Side chains at a minibinder interface with a winged helix-turn-helix protein

A tryptophan stands out from a helix of the target, a winged helix-turn-helix domain-containing protein from unclassified Acidobacteriota, and both helices of an 86-residue minibinder meet it. All structures and outcomes here are computed predictions, and real binding may differ.

Target sequence: MGVTIDQDIGQMAGAIWHALNPHGELSLAQLKKLVEGKKGPVFDWAIGWLTREGKVVIIPKKHSFNIRLK

Starting binder: MSEEERKEVIEELRDTRRSAKMAIKFLKEHPELKDSKGGTIIYWFIELGLRLIAIDIKFVKEDKELKKLAEEILKELEEAVKRDLN

Predicted starting complex, target first:
């Protein structure tokens, strides 16, 4: 495999975990800014992985989403 | 809903659309990754993205223009999944 997408997603998932650990619950917008400063598909793909694995909980708010570690 | 909250929802919808379209394109262009760990993870994001947009439609129902935007994005992505990943 000439593509290291698994490593990129894994590194982003680690960064998300480290950002959430000290802050508890954050909005998705706040988390994105803490981890990359800019949005990219790898952040969103890592959120999908962490959610499917049961590592995070996405909490719908009235007009937004929050996220915390499970 | 405040103008700040409305802007944030629009930005979220557009970001989810962009990331999902990139995911669909990536999987279409790399069929060898379909059963790999990376390809499976990218499929999981597409599923999550569709669910988040569906939740937004329920939460913005009083804003007809924003609801229409979310519904159009959801339809576009569902059609792209059926067309490109089947």
């Amino acid at each position: 495999m000439g593509v290291t997408i698994d490593q990129d997603i894994g590194q982003m998932a680690g960064a998300i975990w480290h950002a959430l650990n000290p802050h508890g619950e954050l909005s998705l917008a706040q988390l994105k800014k803490l981890v990359e400063g800019k949005k990219g598909p790898v952040f969103d793909w890592a959120i999908g992985w962490l959610t499917r694995e049961g590592k995070v909980v996405i909490i719908p708010k009235k007009h937004s989403f929050n996220i915390r570690l499970k | 809903m405040s103008e700040e909250e409305r802007k944030e929802v629009i930005e979220e919808l557009r970001d989810t659309r962009r990331s999902a379209k990139m995911a669909i394109k990536f999987l279409k262009e790399h069929p060898e990754l379909k059963d790999s760990k990376g390809g499976t993870i990218i499929y999981w994001f597409i599923e999550l993205g569709l669910r988040l947009i569906a939740i937004d439609i329920k939460f913005v129902k009083e804003d007809k223009e924003l609801k229409k935007l979310a519904e159009e994005i959801l339809k576009e992505l569902e059609e792209a999944v059926k067309r490109d990943l089947n």

That tryptophan is W45. Binder helix 1 runs past target P41, D44 and W45, while helix 2 stretches from target D6, I9 and W49 to P60 and F65. Each design is made from, and compared with, the best so far, called the template. Substitutions always refer to the binder.

With I41A+F59L, the modelled interaction gets much stronger. On helix 2, alanine keeps isoleucine's contacts with target I9 and W49. Leucine retains target K62 and trades P60 and K61 for H63, while binder L33 and L52 gain target G2 and I58, respectively. Smaller side chains may let the helix settle better, though neither can be credited alone. Both enter the template.

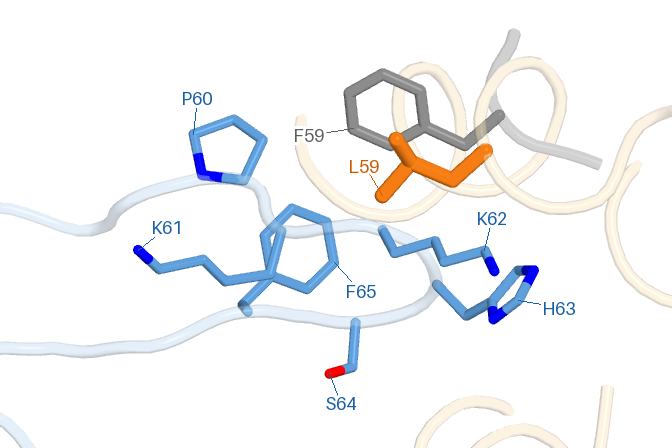
F59L beside target P60 through F65, with the old side chain gray, the new one orange and target residues blue. Each close-up shows one of several predicted models, with close polar atoms joined by dashes; some don't hold up in repeat predictions, and the text doesn't count them.

E8F is predicted to impair binding severely. The glutamate on helix 1 only grazes target A29, whereas phenylalanine rests against it. Binder L52 loses target I58 and binder L59 loses target H63, so accommodating the ring may displace helix 2.

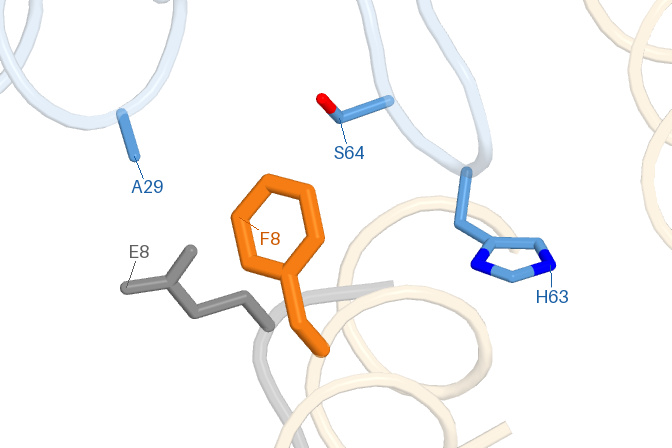
E8F with target A29, H63 and S64.

M22W is expected to reduce affinity greatly. This helix 1 position keeps target P41 and adds W45, but binder S19 loses its packing with target P41 and D44 and its backbone hydrogen bond to W45. The large indole may prop the helix away.

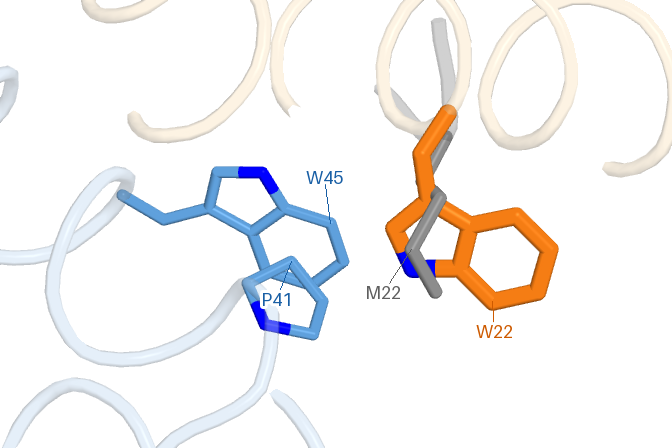
M22W with target P41 and W45.

For M22E+G38A, the modelled interaction gets weaker. Glutamate still meets target P41, placing a charge by a nonpolar ring. Alanine keeps glycine's backbone hydrogen bond to target D6 and adds packing there. Further along helix 2, contacts with target I47, T51 and I58 disappear. Either substitution could be responsible.

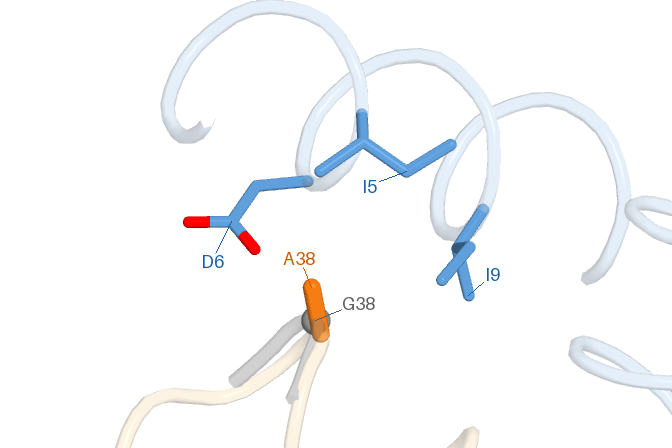
G38A with target I5, D6 and I9.

V9K+F45V is computed to be highly unfavorable. Lysine still touches target H63, and valine still touches target D44 and W45. However, binder D15 loses its salt bridge to target K32, and binder S19 its packing. Valine may be too small to support the neighboring helix, although the lysine could also contribute.

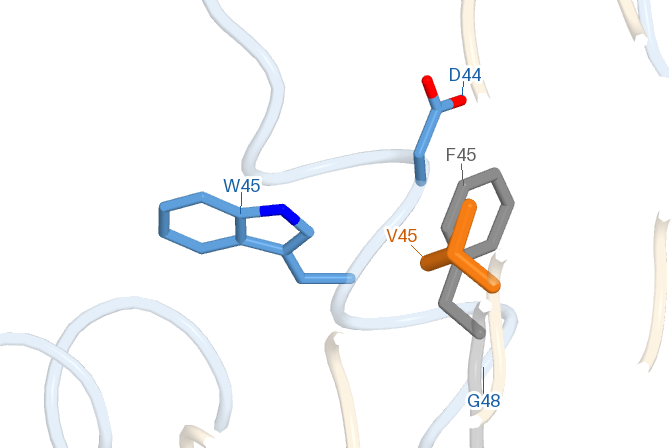
F45V with target D44, W45 and G48.

E11K leaves predicted binding about the same. Neither side chain makes a lasting target contact from this helix 1 position, which may explain why reversing the charge matters so little. The template keeps E11.

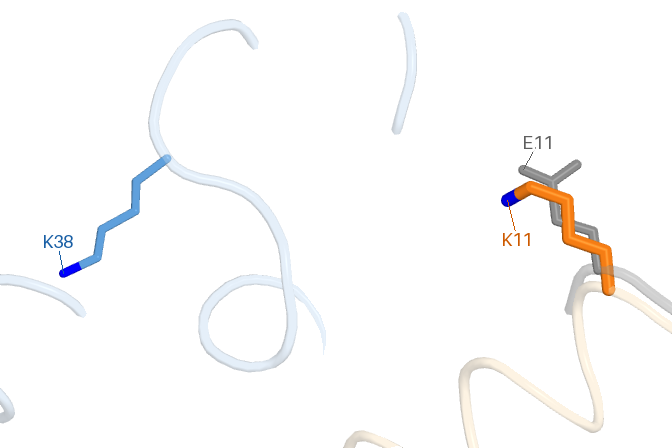
E11K with target K38.

D15H+G38S is predicted to diminish binding sharply. Histidine exchanges the salt bridge with target K32 for a hydrogen bond to target D44, and serine adds a hydrogen bond to target D6. Binder S19 again loses its packing and backbone hydrogen bond. The new polar contacts apparently cannot replace those given up.

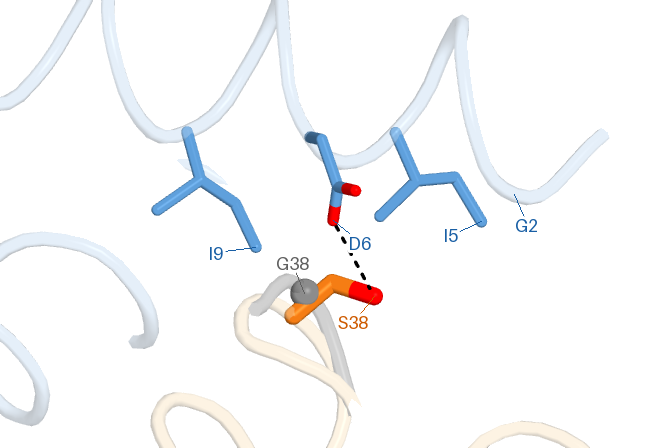
G38S with target G2, I5, D6 and I9.

W44A is expected to enhance affinity greatly. The binder's tryptophan on helix 2 lies against target R52, while alanine reaches both R52 and G48. Glycine leaves the target's backbone exposed, and a methyl group probably suits such a close approach better than an indole. A44 joins the template.

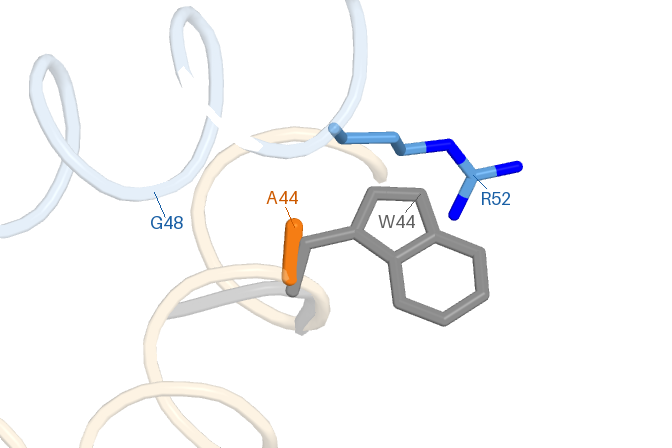
W44A with target G48 and R52.

A41Q is computed to be roughly neutral. Glutamine keeps the contacts with target I9 and W49. Gains elsewhere, including binder F45 and L48 against target G48, may offset losses such as the backbone hydrogen bond from binder G38 to target D6. The template retains alanine.

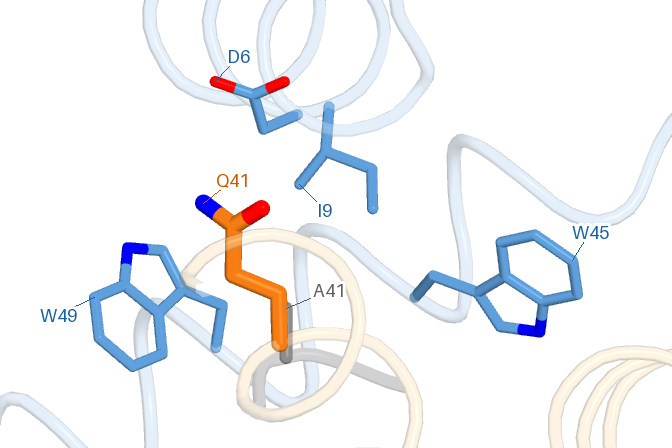
A41Q with target D6, I9, W45 and W49.

A23F+T40F is predicted to impair binding heavily. In the template, binder A23 sits against target W45, and binder T40 against target W49 and R52. The variant cannot be placed reliably, so its contacts are unknown. Crowding at the tryptophans is a plausible cause.

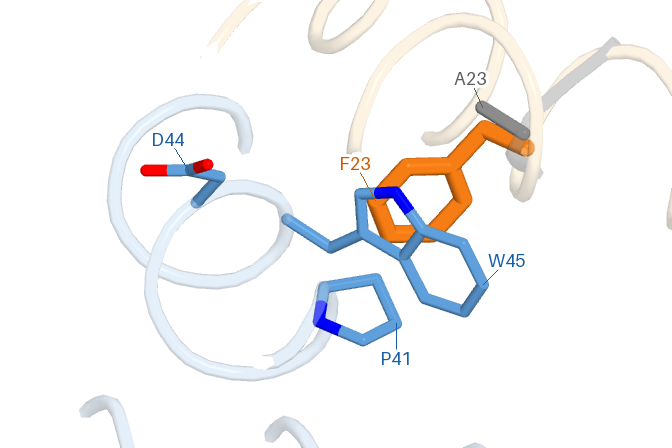
A23F, laid onto the template's pose, with target P41, D44 and W45.

With R18S+L50I, expected affinity hardly moves. Arginine on helix 1 only brushes target K39 and G40, and serine holds no persistent contact. Position 50 on helix 2 has none before or after. Neither substitution is kept.

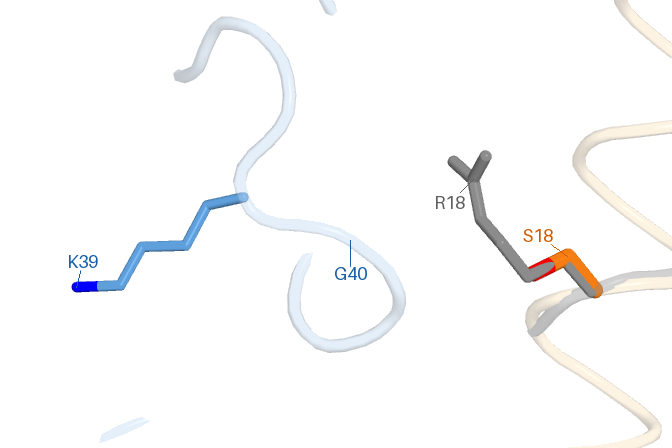
R18S with target K39 and G40.

A41T makes the modelled interaction much weaker. Threonine still meets target I9 and W49, but binder T40 loses target W49 and R52, and binder L33 loses target G2. Since the longer glutamine is tolerated, size alone is an unlikely reason. Branching next to the backbone, shared by threonine and the original isoleucine, may fit poorly here.

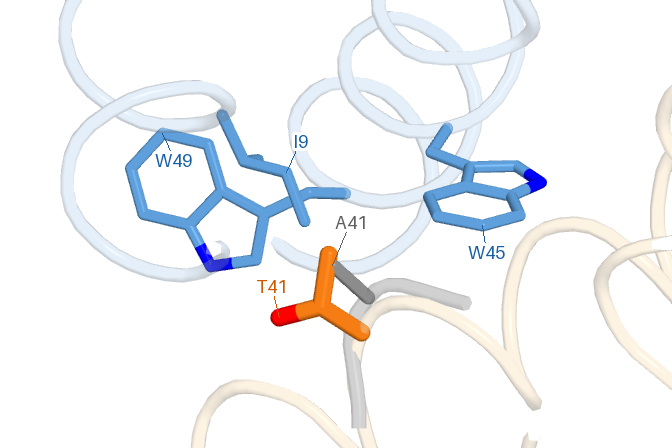
A41T with target I9, W45 and W49.

A23M is computed to be very unfavorable. Alanine fits against target W45, while the methionine variant has no dependable bound arrangement. Like the design containing A23F, this suggests little spare room beside the indole, even for a flexible side chain.

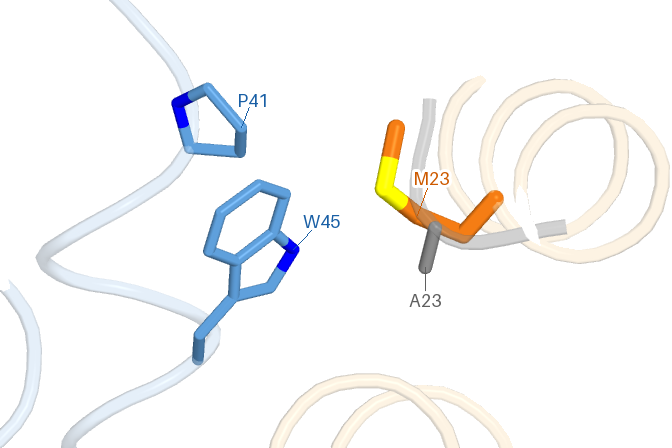
A23M with target P41 and W45.

E11Y+A44E is expected to reduce affinity. Tyrosine removes a salt bridge that binder E11 makes with target K39 in the current template. Glutamate at 44 keeps target G48 and R52 and adds T51, but forms no salt bridge with the arginine. Binder T40 loses target W49, and binder D15 approaches the like-charged target D44. The cost cannot be assigned to either substitution alone.

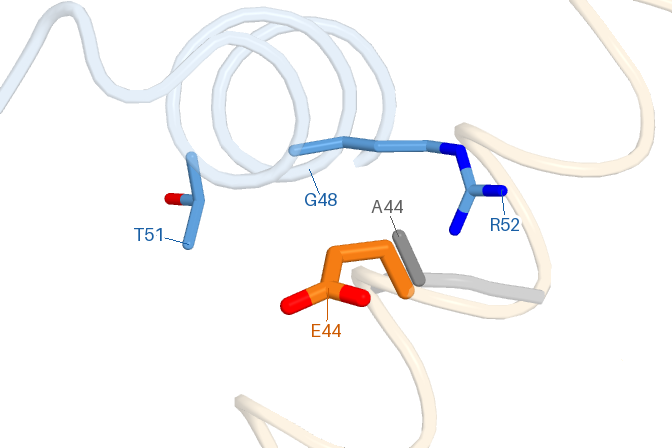
A44E with target G48, T51 and R52.

F45N is predicted to diminish binding. Asparagine still contacts target D44 and W45, yet binder D15 loses target K32 and binder S19 its packing with target P41 and D44. The same losses accompany V9K+F45V, suggesting that the aromatic ring helps position helix 1.

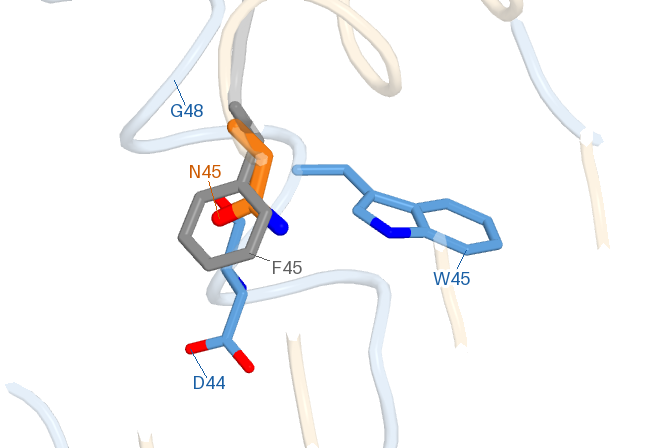
F45N with target D44, W45 and G48.

D56S is predicted to boost binding. Aspartate on helix 2 presses against target F65, whereas serine scarcely reaches it, and binder L59 gains target S64 and F65. Removing a charge beside the ring may let leucine offer it a better, nonpolar partner. S56 is carried into the template.

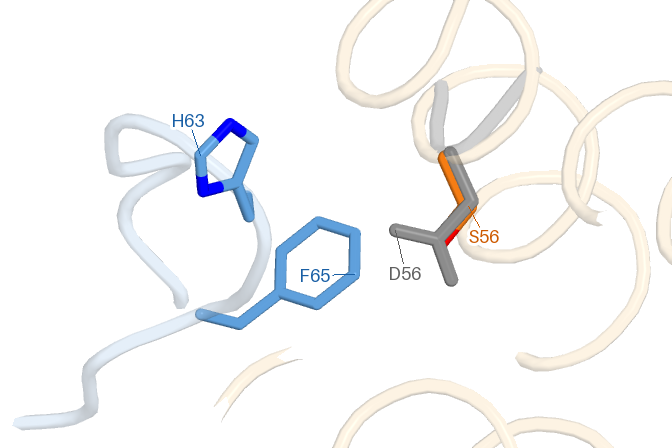
D56S with target H63 and F65.

With F45A, the modelled interaction gets weaker. Alanine keeps target W45 but loses D44, and the binder's D15 salt bridge and S19 packing disappear again. Binder F26 gains target W45, apparently without making up for the missing ring.

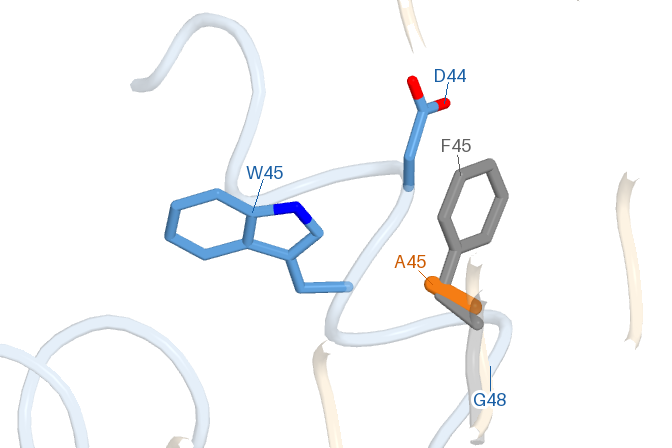
F45A with target D44, W45 and G48.

The best design overall carries I41A+W44A+D56S+F59L. It is predicted to bind far more strongly than the starting binder, and its interface is modelled with confidence.

Final binder: MSEEERKEVIEELRDTRRSAKMAIKFLKEHPELKDSKGGTAIYAFIELGLRLIAISIKLVKEDKELKKLAEEILKELEEAVKRDLN

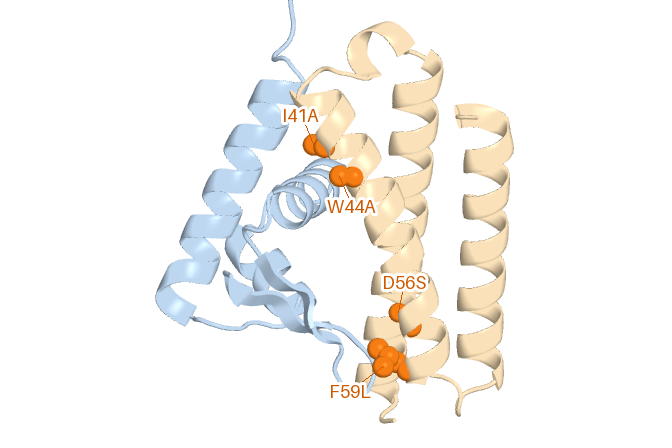
The final complex, with the target pale blue, the binder pale orange and side chains that differ from the start as orange spheres.

Against this target, the predictions favor small binder side chains facing the helix that bears W45, G48 and W49. Alanine suits positions 23, 41 and 44, with glutamine tolerated at 41. Binder position 45 instead does best with phenylalanine, lying against target D44 and W45. Binder L48, L52, I55 and L59 cover the nonpolar surface formed by target I47, I58, P60 and F65, with a small, neutral serine preferred to aspartate at binder position 56. On helix 1, the favored designs preserve M22 against target P41, the D15 salt bridge to target K32, and S19 against target P41 and D44.

The predictions disfavor bulk at binder positions 23 and 44, phenylalanine at 8, tryptophan at 22, threonine at 41 and smaller replacements for F45. A new local contact tends to be a poor trade when it loosens S19 or the leucines of helix 2.